# Shaping a nanobody against a Halobacteriales polyketide cyclase family protein

A lysine stood out at this site, a positive charge on a helix beside a stretch of hydrophobic side chains. It belonged to the target, a Halobacteriales protein of the polyketide cyclase / dehydrase and lipid transport family.

Target sequence: MRTVEVSRFVAAPPAAVGNAVTAESLVAFEGTFSVRDVEEREGEWLVAASARGLDASFRVTETDAGWRVEQAGGAGPFETLTTEVSWRAENEGARVTATSTVSLGLPIAAVTDRIAAWKRRGELERFLDALADAV

Starting nanobody: QVQLQESGGGLVQAGGSLRLSCAASGRELEIYFAGWFRQAPGTEREFVAAIFWFDEWTYYADSVKGRFTISIDKAKNTVYLQMNSLKPEDTAVYYCAARGRNTDKKNYDYWGQGTQVTVSS

All structures and outcomes here were computed predictions about the interface, not measurements. Numbering ran sequentially along each chain, without an antibody scheme. Each trial made swaps in the best binder so far, called the parent sequence.

## Trial 1: E30I + F54L

Binder Glu30 touched target Leu54, while Phe54 in CDR2 nestled among target Phe33, Ala51, Leu54, Gly76 and Pro77. The variant was predicted to bind worse. The new leucine missed target Gly76 and Pro77, and binder Glu56 lost its salt bridge to target Arg52. Leucine probably filled this patch less well than a ring.

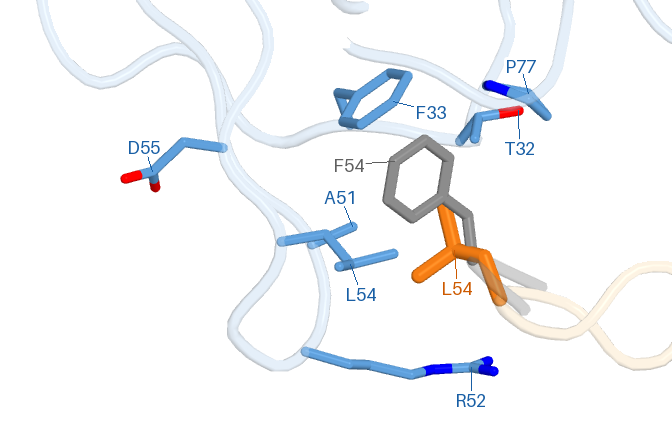
F54L near target Phe33, Leu54 and Pro77, with the old side chain gray, the new one orange and target residues blue. Throughout, dashed lines are the polar contacts of just the one model drawn; the text goes by what most predictions agree on, which may be fewer bonds.

## Trial 2: E30Q + I31R + Y32M

In CDR1, Glu30 and Tyr32 touched target Leu54, which Ile31 only grazed; Tyr32 also reached target Gly76 and Pro77. The modelled grip was looser than that of the parent sequence. Gln30 kept its contact, but Arg31 found no steady partner and Met32 retained only target Gly76, suggesting a cost from lost packing.

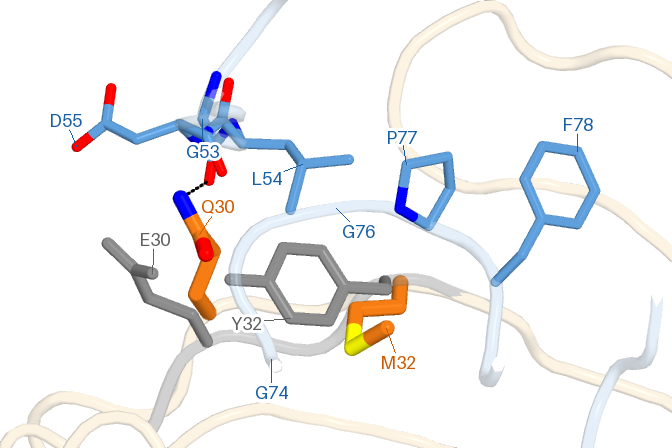
Y32M and E30Q near target Leu54, Gly76 and Pro77.

## Trial 3: F52L + D55E

In CDR2, Phe52 lay against target Pro77, Phe78, Leu104 and Lys119, and Asp55 formed a salt bridge with that lysine. Predicted recognition deteriorated sharply. No reliable pose emerged, so contacts could not explain the drop, though both swaps looked chemically mild.

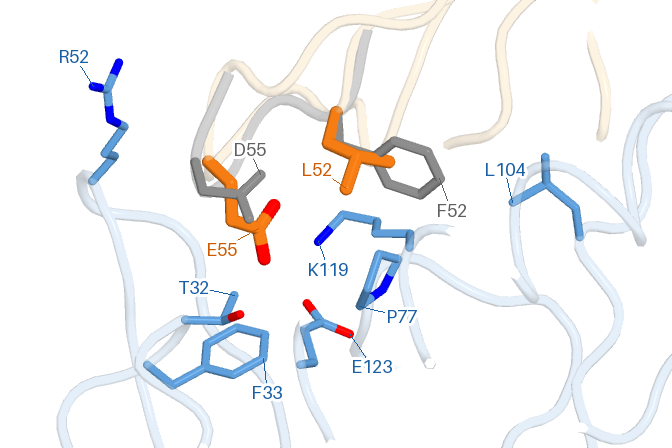
D55E and F52L laid onto the earlier pose, near target Pro77, Lys119 and Glu123.

## Trial 4: Y32H + F54Y + D55N

Binder Tyr32 and Phe54 shared target Leu54, Gly76 and Pro77, while Asp55 paired with target Lys119. Against the parent sequence, the variant lost heavily on predicted affinity. Its placement was uncertain. Neutral asparagine cannot form a salt bridge, which offered one possible cause.

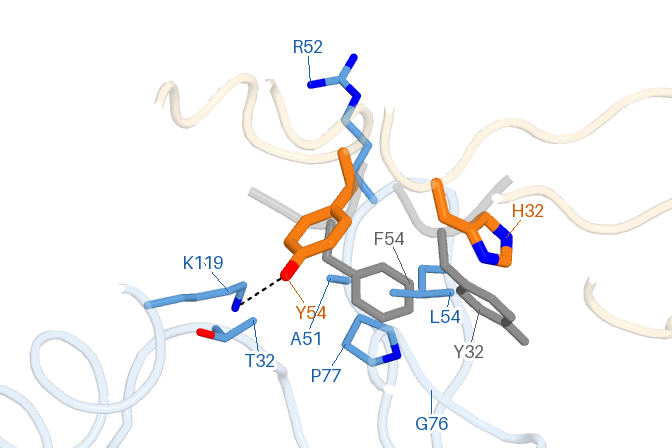
F54Y and Y32H near target Leu54, Pro77 and Lys119.

## Trial 5: F54Y + R99F + G100Y

Binder Phe54 occupied the patch around target Leu54. In CDR3, Arg99 touched target Glu79 and hydrogen-bonded to the target's Leu104 backbone, while Gly100 had no steady partner. The variant was predicted to bind better and became the parent sequence.

In a shifted pose, Tyr54 kept target Leu54 and Pro77 and hydrogen-bonded to target Lys119. Phe99 met target Leu106, while Tyr100 made no lasting contact. The added hydroxyl at 54 and hydrophobic packing at 99 may both have helped.

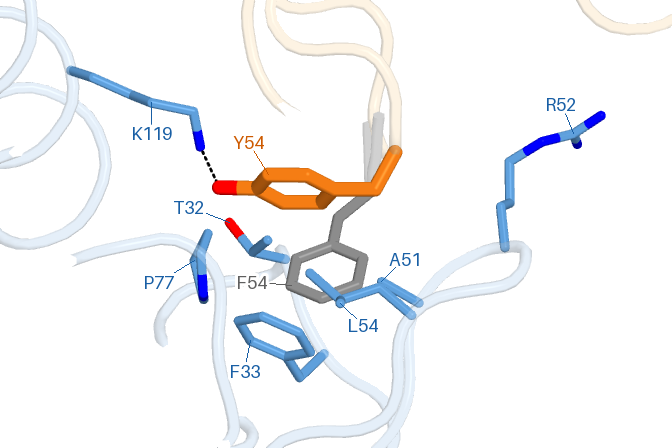
F54Y near target Leu54, Pro77 and Lys119.

## Trial 6: Y32E + Y54S

Binder Tyr32 now only brushed target Leu54, whereas Tyr54 spanned target Leu54, Pro77 and Lys119. The computed grip became far looser. There was no trustworthy pose to inspect, but serine was plausibly too short to cover that span.

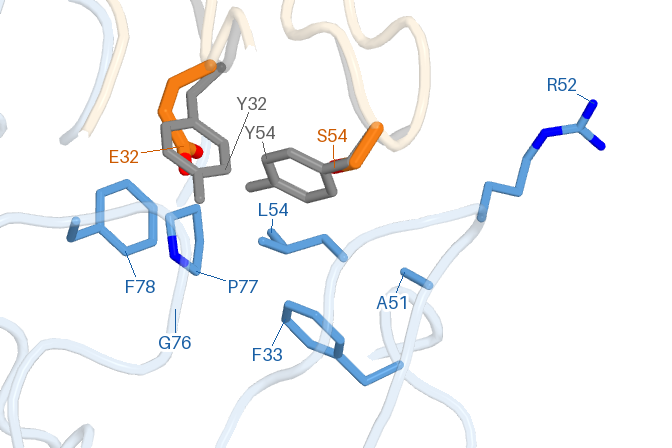
Y54S and Y32E laid onto the earlier pose, near target Phe33, Leu54 and Pro77.

## Trial 7: Y32F + F52H + Y59L

Binder Tyr32 grazed target Leu54, Phe52 touched target Leu104 and Lys119, and Tyr59 rested on the target helix at Ile115 and Trp118. Predicted recognition continued about unaltered, and the parent sequence stayed.

The pose moved: Phe32 reached target Pro77, His52 hydrogen-bonded to the target backbone at Ala75 and Gly76, and Leu59 kept only target Ile115. Gains on the loop may have offset losses on the helix.

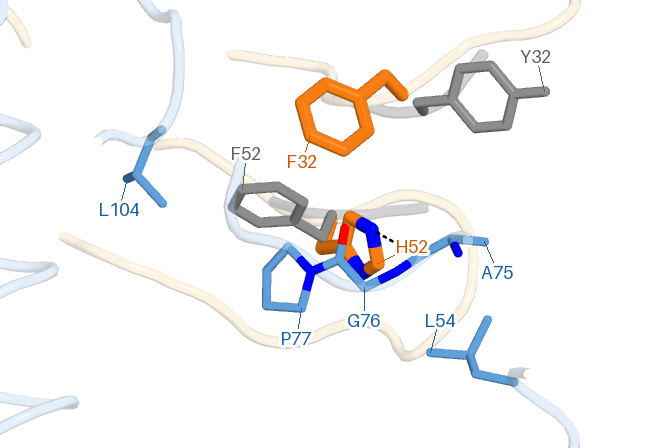
F52H and Y32F near target Ala75, Gly76 and Pro77, with the old binder laid onto the new pose.

## Trial 8: Y32I + N107G

Binder Tyr32 skimmed target Leu54, and Asn107 in CDR3 skimmed target Glu79, Leu104 and Gly105. The variant won on predicted affinity, and both swaps were carried forward. Ile32 settled against target Pro77, and Gly107 made a backbone-to-backbone hydrogen bond with target Gly105. Removing a side chain perhaps let the loops approach, though neither swap was tested alone.

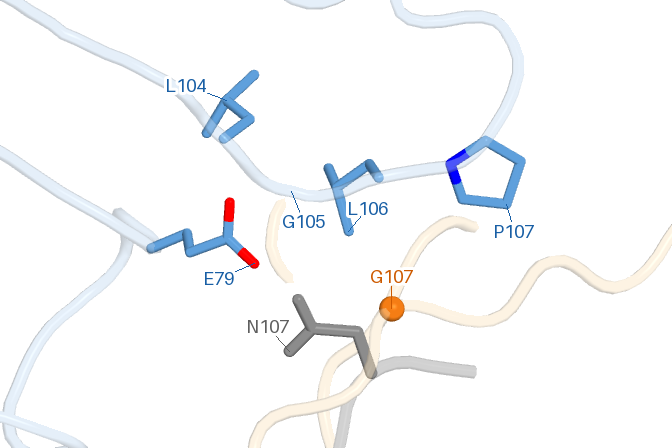
N107G near target Glu79, Leu104 and Gly105.

## Trial 9: F52T + Y54V + D109G

Binder Phe52 touched target Leu104, Ile115 and Lys119; Tyr54 engaged target Thr32, Leu54, Pro77 and Lys119; and Asp109 in CDR3 met target Pro107. The variant was predicted to bind far worse. Thr52 retained only the lysine, while Val54 and Gly109 hardly reached the target. The smaller residues probably left hydrophobic surface uncovered.

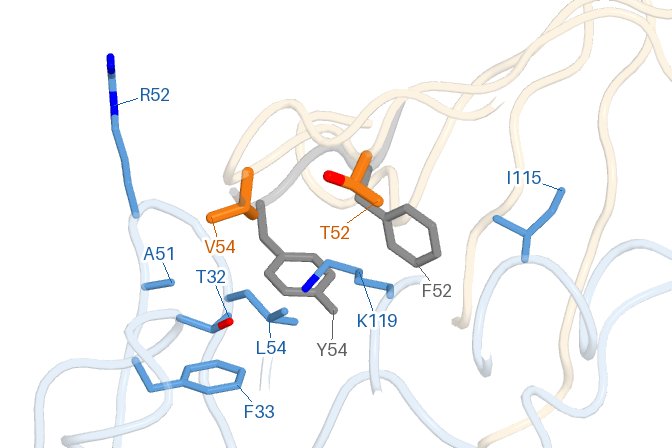
Y54V and F52T near target Leu54, Ile115 and Lys119.

## Trial 10: W57Y + R101K

Trp57 in CDR2 covered target Ile115, Trp118 and Lys119, and Arg101 in CDR3 hydrogen-bonded to the target backbone at Pro77 and Leu104. The modelled grip loosened. Tyr57 touched only target Lys119, and Lys101 bonded instead to the target backbone at Gly74, Gly76 and Phe78. Arginine's broad, forked tip may have bridged the two target loops better.

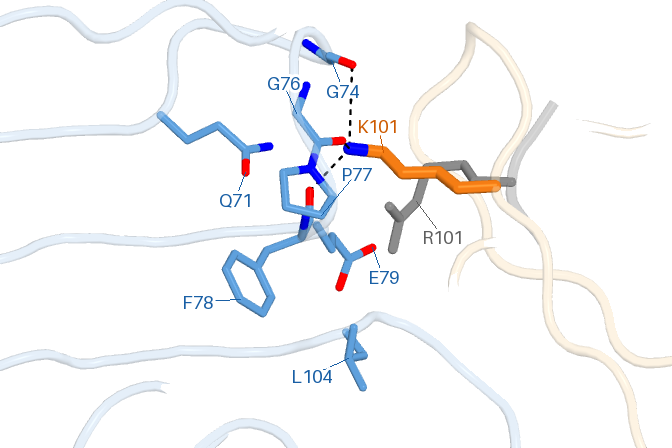
R101K near target Gly74, Gly76, Pro77, Phe78 and Leu104.

## Trial 11: I32V + Y54K

Binder Ile32 and Tyr54 both touched target Pro77, and the tyrosine also bonded to target Lys119. Predicted recognition deteriorated greatly. Val32 kept the proline and added target Leu106, but Lys54 held only target Leu54. Trading the ring and its hydrogen bond for a positive charge near the target's lysine seemed the likelier cause.

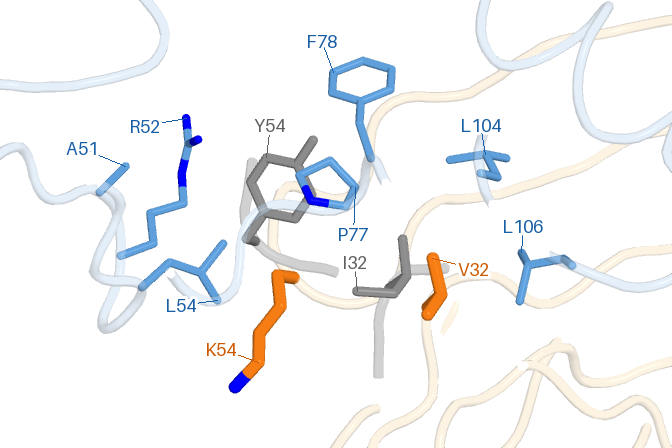
Y54K and I32V near target Leu54, Pro77 and Leu106.

## Trial 12: I31L + Y54S + R101K

Binder Ile31 had no steady contact, Tyr54 reached from target Leu54 to Lys119, and Arg101 linked target Pro77 and Leu104. The variant lost by a wide margin on computed affinity. Leu31 remained unengaged, Ser54 made only glancing contacts, and Lys101 lost the bond to target Pro77 while leaning on target Gly105 and Leu106. The losses at 54 and 101 may have compounded.

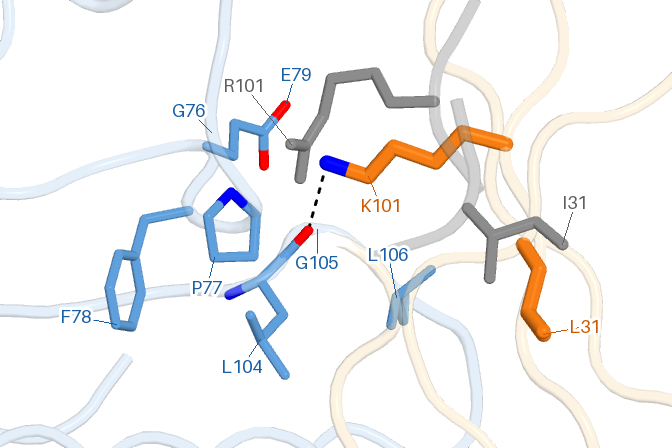
R101K and I31L, with target Pro77, Leu104, Gly105 and Leu106.

## Trial 13: Y54F + D55W + K105Q

Binder Tyr54 and Asp55 both held target Lys119, while Lys105 in CDR3 touched target Gly74. The variant was predicted to bind far worse. It could not be placed with confidence, but removing both the hydroxyl and the carboxylate presumably deprived the target's lysine of its polar partners.

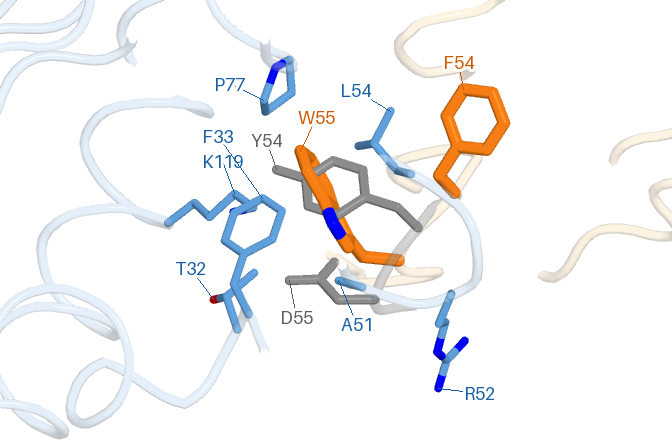
D55W and Y54F near target Thr32, Pro77 and Lys119.

## Trial 14: Y54D + Y59L

Binder Tyr54 contacted target Thr32, Leu54, Pro77 and Lys119, while Tyr59 lay on target Ile115 and Trp118, hydrogen-bonding to the latter. The expected grip was looser than that of the parent sequence. Asp54 made only a backbone hydrogen bond to target Arg52, and Leu59 kept the packing without the bond. Losing the ring at 54 again seemed costly.

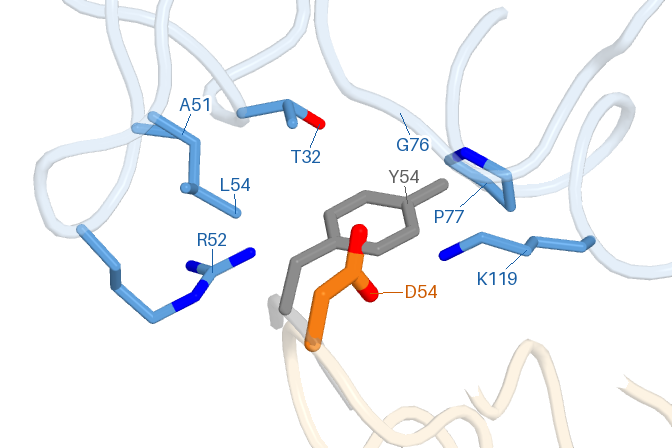
Y54D near target Arg52, Leu54, Pro77 and Lys119.

## Trial 15: F33I + W57Y

Binder Phe33 in CDR1 touched target Leu106 and Thr112, and Trp57 covered target Ile115, Trp118 and Lys119. Predicted recognition improved, and both swaps were kept.

Ile33 retained target Leu106, while Tyr57 lay against target Lys119 and hydrogen-bonded to its backbone. That bond, absent in trial 10, may have helped, but several contacts vanished, leaving the gain only partly explained. Since W57Y appeared in both a loss and a gain, its companion swap probably mattered.

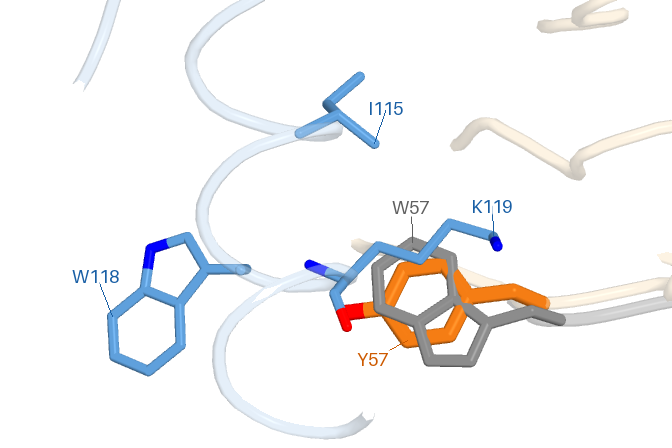
W57Y near target Ile115, Trp118 and Lys119.

## What the predictions favored

The best design came from trial 15 and carried Y32I + F33I + F54Y + W57Y + R99F + G100Y + N107G. It was predicted to bind far better than the start, with a confidently modelled interface.

Final sequence: QVQLQESGGGLVQAGGSLRLSCAASGRELEIIIAGWFRQAPGTEREFVAAIFWYDEYTYYADSVKGRFTISIDKAKNTVYLQMNSLKPEDTAVYYCAAFYRNTDKKGYDYWGQGTQVTVSS

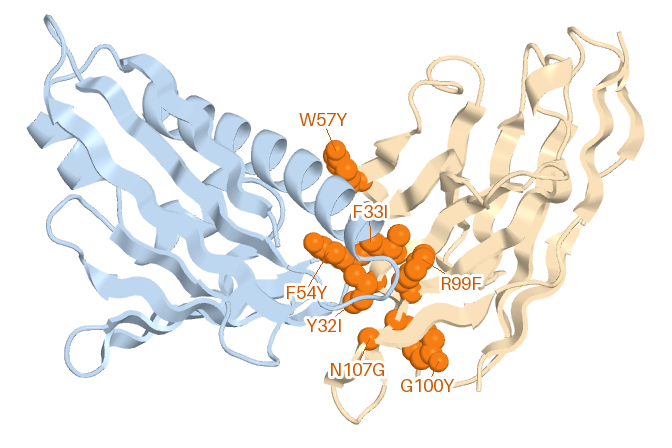
The final complex, with the target pale blue, the binder pale orange and side chains that differ from the start as orange spheres.

The predictions favored surrounding target Lys119 with CDR2: a ring at binder position 52, hydrogen-bonding tyrosines at 54 and 57, and aspartate at 55. They also favored hydrophobic cover, with binder Ile32, Ile33 and Phe99 on target Leu106, and binder Phe47 and Tyr59 on the helix around target Ile115. Binder Arg101 suited the backbone of the target's loops, and glycine at 107 may have allowed a closer fit.

Because swaps always came in groups, single-position lessons remained inferences. The predictions argued against leucine or threonine at binder position 52 and lysine at 101. Most consistently, they disfavored a non-aromatic residue at 54 and every replacement tried for binder Asp55.